Client: The target is Cro repressor, with this sequence: MNLIKEAVLLAGGTSKAAKACGVSPRAVNKWVRNGRLPRTEHSGETNHAQRLSEASGGSFSAAELLRLLKASVHGEEVTRLGTDGSALNVPVQASSVEVAP

The starting minibinder is: SNKAILRFLLQNHEIALNYYFAVIDEEEEEEEEEEEEERRRQQQQGSHLQQLIEDMLQQIIINLEDLIYSYIKANQ

Co-folded model of the target and the binder:
């Protein structure tokens, strides 16, 4: 699951994210597919990361989202959004090891 | 458990998105293109069935997101 998908779900889903950002649901779907926000976000013309953060009730900050997206582009391993661990991330850790005694 | 249900919903959400993009016939890199071009495209052809399928997939995605969000709220 990519960071944009996580941010959109935390914001309440595609429909709510689209309304918060002032874009169409199709545009949000494209962000999720591409794993990034539009170029206007990078230039500072838009504030979609801030709108997503606000819609999420502050589950993540705009600065955190943008930083992690930048790190992901540079090939850094980024798999989680949120400072305290998102409820969206289902732990892949089994409750016990796969090896029985 | 709630974790298993959330994982199932997230898996199906990803599947639904994959089907949505498979249905979109024009794999163009439009960003915020003019809706004028899309309206003209919709009017030209028997792509009305394709539009209906696209709309249905969009609704499935929304419904799955609604369920996912409900489980997030219940776990917080």
């Amino acid at each position: 699951m990519n960071l944009i998908k996580e941010a959109v779900l935390l914001a309440g889903g595609t429909s709510k994210a689209a309304k918060a950002c002032g874009v169409s649901p199709r545009a949000v779907n494209k962000w999720v597919r591409n794993g990034r926000l539009p170029r206007t976000e990078h230039s500072g013309e838009t504030n979609h990361a801030q709108r997503l953060s606000e819609a999420s009730g502050g589950s993540f900050s705009a600065a955190e989202l943008l930083r992690l997206l930048k790190a992901s582009v540079h090939g850094e391993e980024v798999t989680r959004l949120g400072t305290d661990g998102s409820a969206l991330n289902v732990p892949v850790q089994a409750s016990s090891v796969e090896v029985a005694p | 458990s709630n974790k298993a249900i959330l994982r199932f919903l997230l898996q199906n959400h990803e599947i639904a998105l994959n089907y949505y993009f498979a249905v979109i016939d024009e794999e163009e890199e439009e960003e915020e293109e003019e809706e004028e071009e899309e309206r003209r495209r919709q009017q030209q052809q028997g792509s009305h069935l394709q539009q209906l399928i696209e709309d249905m997939l969009q609704q499935i995605i929304i419904n799955l997101e609604d369920l996912i969000y409900s489980y997030i709220k219940a776990n917080q």

Consultant: Every effect I describe rests on how a structure prediction model rates the interface, so structures and outcomes alike are computed, not measured.

Client: The first step makes H13D and E54D in the binder. What happens?

Consultant: The pair is disfavored by the calculation. In the parent sequence, meaning the best design so far, H13 on helix 1 rests against target K5, and E54 on helix 3 forms a salt bridge with target R26. The variant cannot be placed reliably, so its contacts are unknown. The shorter aspartate may fall short of R26, but either mutation could be responsible.

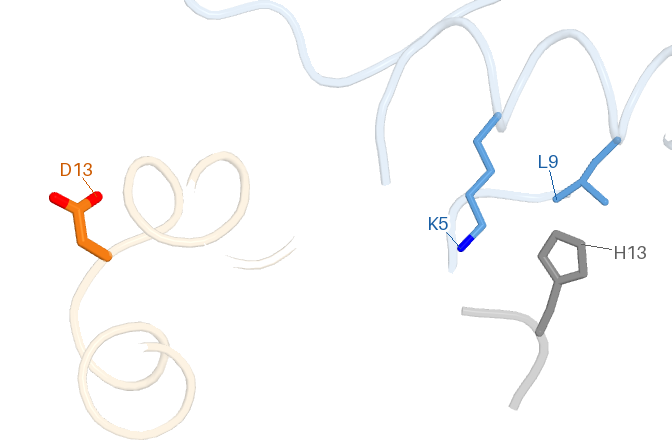
H13D near target K5 and L9, with the old side chain gray, the new one orange and target residues blue. Here and below, any dashes link polar atoms that lie close in one sampled model; some don't hold up in repeat predictions, and the text doesn't count them.

Client: What about L6M, F21M and N63I?

Consultant: The predicted effect is negative. Binder F21, on helix 1, lies against target N29 and R33, while L6 and N63 have no stable partner. No dependable binding arrangement emerges. F21M is the natural suspect, though this step does not isolate it.

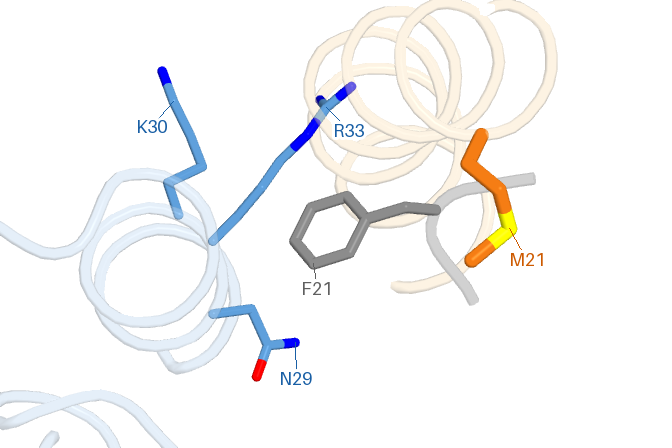
F21M beside target N29, K30 and R33.

Client: And H13N, E14F and I24F, all on helix 1?

Consultant: They come out behind in the prediction. Beforehand, H13 leans on target K5, E14 grazes that lysine, and I24 grazes target R26. Afterward, the binder's placement is uncertain. Two bulky rings may suit these charged neighbors poorly, or the histidine may be missed.

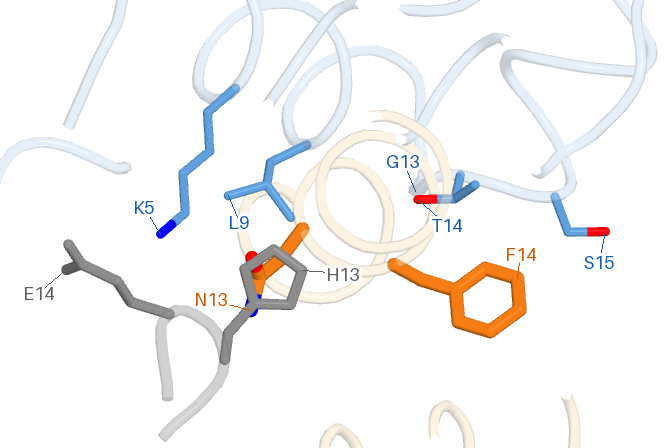
H13N and E14F with target K5, L9 and T14.

Client: What does Y20N do alone?

Consultant: The calculation disfavors it. Y20 on helix 1 sits against target N29, and with asparagine there the model finds no convincing fit. A small amide probably cannot replace the ring's broad surface.

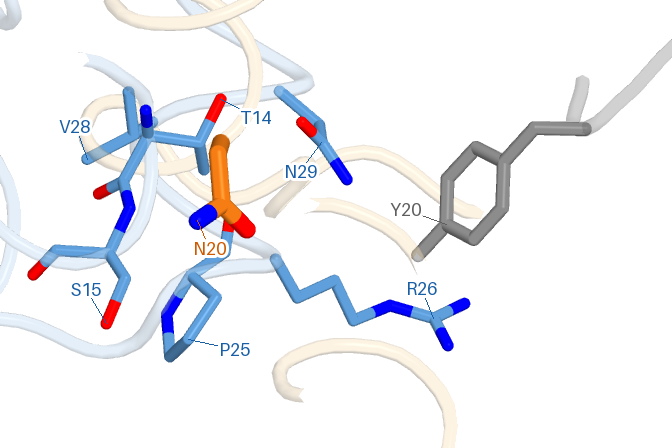
Y20N near target P25, R26 and N29.

Client: How about Y20W with E54Q?

Consultant: This also falls behind in the prediction. Tryptophan enlarges the ring that meets target N29, and glutamine removes the charge that pairs with target R26. Either might hurt, and there is no trustworthy complex to help tell them apart.

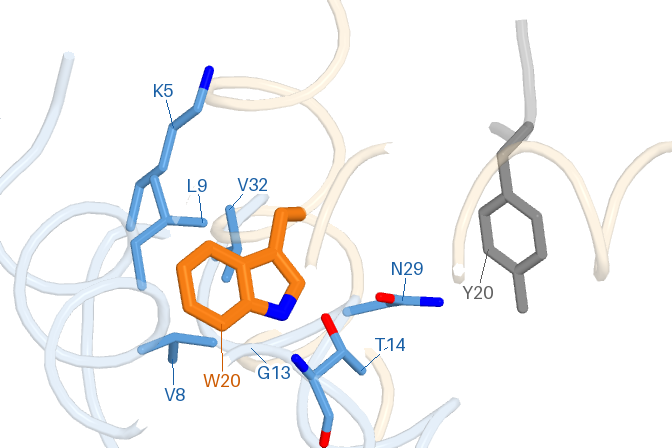
Y20W with target T14, N29 and V32.

Client: And F21M by itself?

Consultant: Its predicted effect is negative. Replacing the ring that covers target N29 and R33 is enough to leave the binder without a reliable position. Flexible methionine presumably supports those side chains less well than a flat aromatic face.

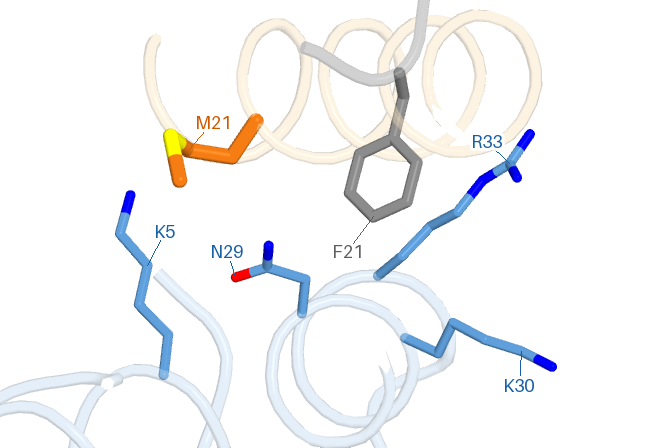
F21M among target K5, N29, K30 and R33.

Client: What follows from E37A, on helix 2?

Consultant: It is favored by the calculation and joins the parent sequence. Neither residue contacts the target steadily, but elsewhere binder L6 now meets target L88, and binder E28 meets target K30. The benefit looks indirect: alanine suits helices and may ease repulsion in this glutamate-rich stretch.

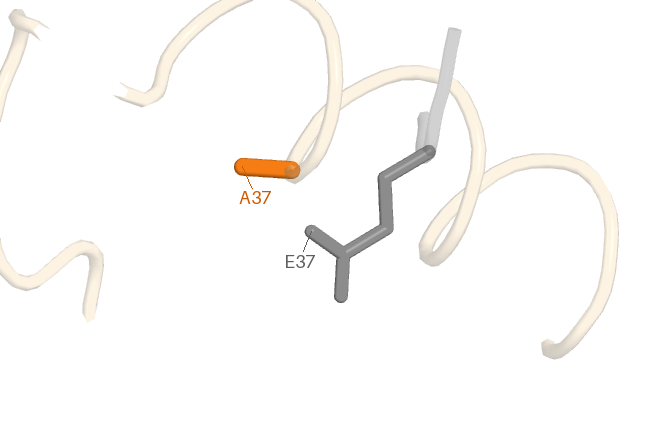
E37A, with no target residue close enough to draw.

Client: Next, E33T and I53M?

Consultant: They come out ahead in the prediction, and both are kept. Loop residue 33, previously without a steady partner, now brushes target G22, V23 and S24. Position 53 on helix 3 stays unengaged. The binder shifts: its L10 and E27 gain backbone hydrogen bonds with target K5 and K30, and its I24 settles against target R26. Binder R41 leaves that arginine, perhaps relieving repulsion, and binder E28 loses its packing with K30. Neither mutation can take sole credit.

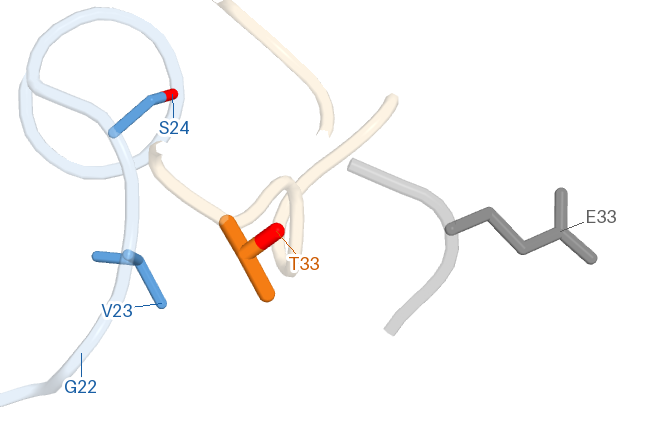
E33T beside target G22, V23 and S24.

Client: Does G46D change anything?

Consultant: The prediction is essentially level, so the parent sequence stays. This loop position has no lasting target contact with either residue. Binder E27 loses its backbone hydrogen bond with target K30, at no evident cost.

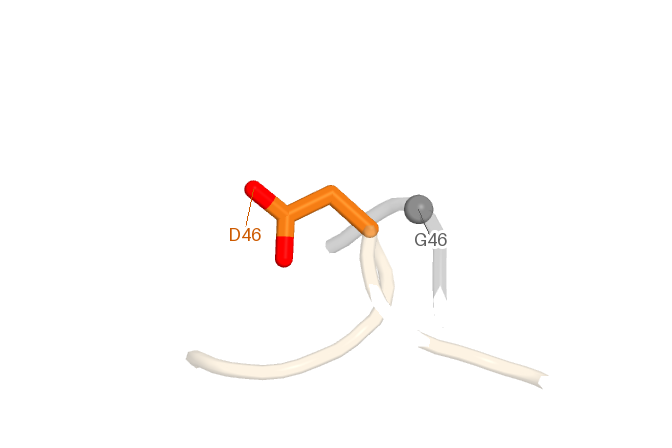
G46D, with no target residue within drawing range.

Client: What about R40E, I61H and I68Y?

Consultant: The calculation strongly disfavors them. In the parent sequence, R40 on helix 2 lies against target R26. On helix 3, I61 skims target T14 and N29, and I68 makes a hydrophobic contact with target L9. The variant has no credible docked position. Larger, more polar rings may fit badly along helix 3, but the charge reversal could contribute too.

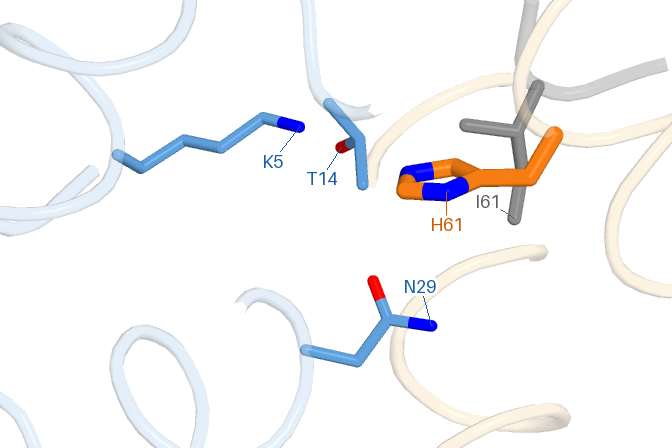
I61H near target K5, T14 and N29.

Client: And K3H with E30M?

Consultant: The predicted effect is about neutral, and neither is kept. Position 3 on helix 1 trades target N89 for P91. In the loop, E30 has a hydrogen bond to target N34 and a salt bridge with target R36. Methionine gives those up but nestles against target K30, W31 and R36, retaining the P38 contact and the backbone bond with W31. Binder E28 also engages target R26 and K30, while binder E27 loses its K30 bond. New packing may offset the lost polar contacts.

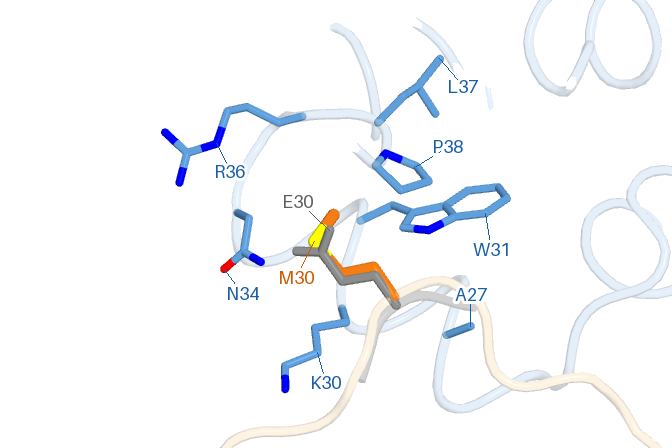
E30M among target K30, W31, N34, R36 and P38.

Client: What does R40E do on its own?

Consultant: It comes out behind in the prediction. Binder R40 presses against target R26 despite their like charges, so glutamate might seem a better partner, yet it hardly reaches R26. Binder E30 also loses its bonds to target W31, N34 and R36. The long arginine may help position the neighboring loop.

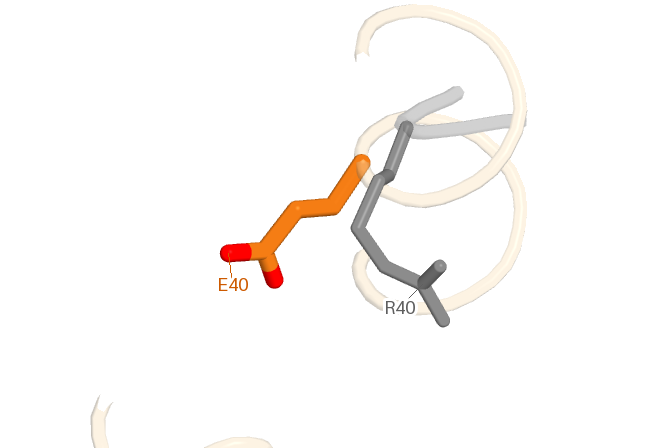
R40E, with no target residue near enough to show.

Client: And I61V?

Consultant: It is disfavored by the calculation. Isoleucine lightly touches target T14 and N29, whereas valine, one carbon smaller, reaches only T14. Even this marginal contact seems to depend on side-chain shape.

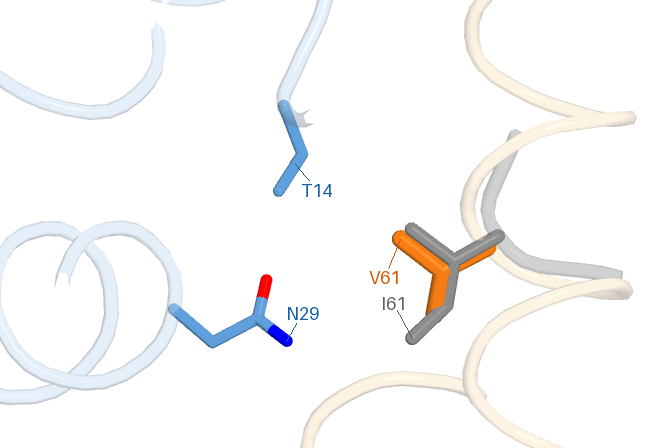
I61V beside target T14 and N29.

Client: What about E28G, in the loop?

Consultant: The predicted effect is positive, and G28 enters the parent sequence. Glutamate only grazes target K30, N34 and R36, while glycine makes a backbone hydrogen bond with K30. Glycine's conformational freedom may let the loop approach more comfortably.

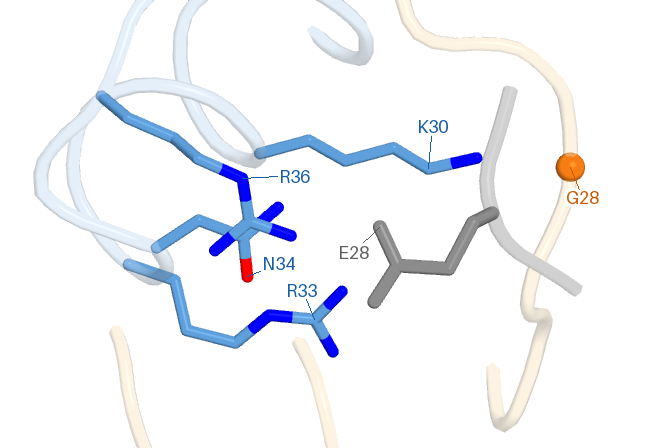
E28G with target K30, R33, N34 and R36.

Client: How do K3A and F21L fare?

Consultant: They trail the parent sequence in the prediction. Position 3 loses a faint contact with target N89. L21 retains target K30 and R33 but misses N29. Elsewhere, binder L17 gains target R33, and binder E31 loses its packing with target H48. This fits a preference for phenylalanine at 21, though K3A may contribute.

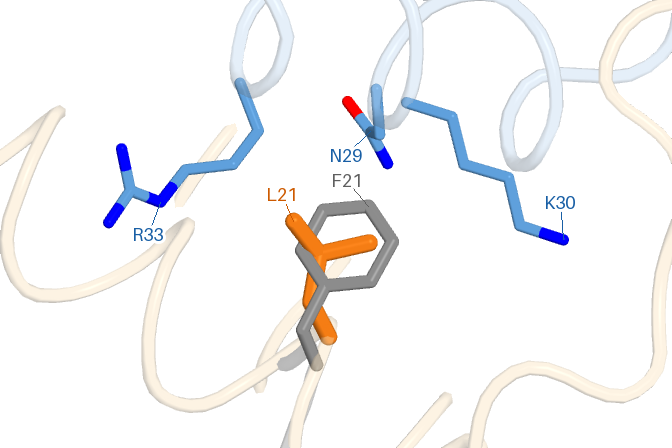
F21L beside target N29, K30 and R33.

Client: And L6M, E14D and E34A?

Consultant: The calculation favors this step, and all three carry forward. On helix 1, M6 contacts target V90, where leucine reaches both L88 and V90, and D14 turns a glancing contact with target K5 into a salt bridge. On helix 2, A34 still brushes target V23 and S24, but no longer P25. The salt bridge is a plausible cause, though it is not isolated.

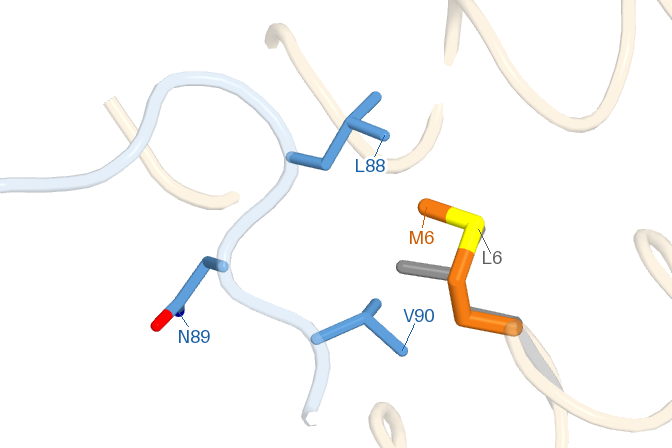
L6M near target L88, N89 and V90.

Client: What does Y20L do?

Consultant: Its predicted effect is negative. Tyrosine now spans target R26 and N29, while leucine meets only N29. Binder E26 loses its salt bridge with target R26, although binder E27 gains a backbone bond with target K30. Tyrosine's shape appears to suit this site better than the alternatives tried.

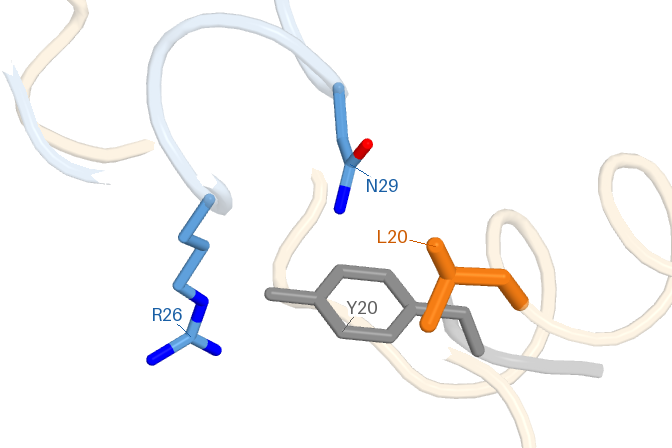
Y20L beside target R26 and N29.

Client: Which design is best overall?

Consultant: The one carrying L6M, E14D, E28G, E33T, E34A, E37A and I53M. It comes out far ahead of the start, with a confidently predicted interface: SNKAIMRFLLQNHDIALNYYFAVIDEEGEEEETAEEAERRRQQQQGSHLQQLMEDMLQQIIINLEDLIYSYIKANQ

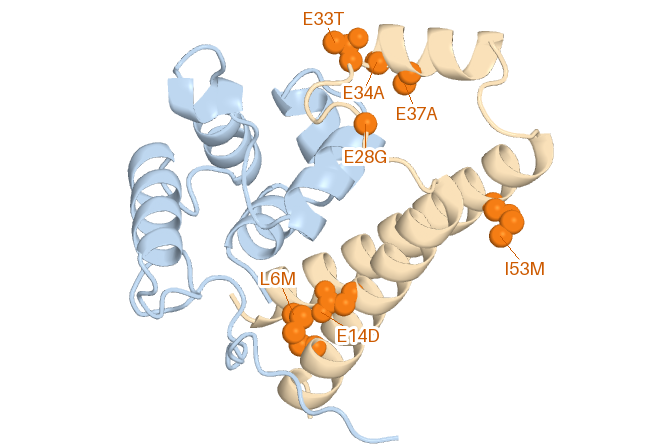
The whole final complex, with the target pale blue, the binder pale orange and side chains that differ from the start as orange spheres.

Client: So what does this target want from a binder?

Consultant: The predictions favor aromatic Y20 and F21 on helix 1, covering target R26, N29, K30 and R33, with H13 and acidic D14 beside target K5. On helix 3, they favor isoleucine at 61. That helix also sets E54 against target R26, hydrogen-bonding Q58 and E65 against target N29 and T14, and hydrophobic I68 against target L9, though none of these four is tested alone.

In the loop, the favored design has glycine at 28, with E26, E27 and E30 pairing with target R26, R33 and R36, and E31 and E32 adding hydrogen bonds. Away from the interface, alanine is favored over glutamate at 37. The predictions argue against removing the rings at 20 and 21, shortening I61, or reversing binder R40 merely because it sits beside another positive charge.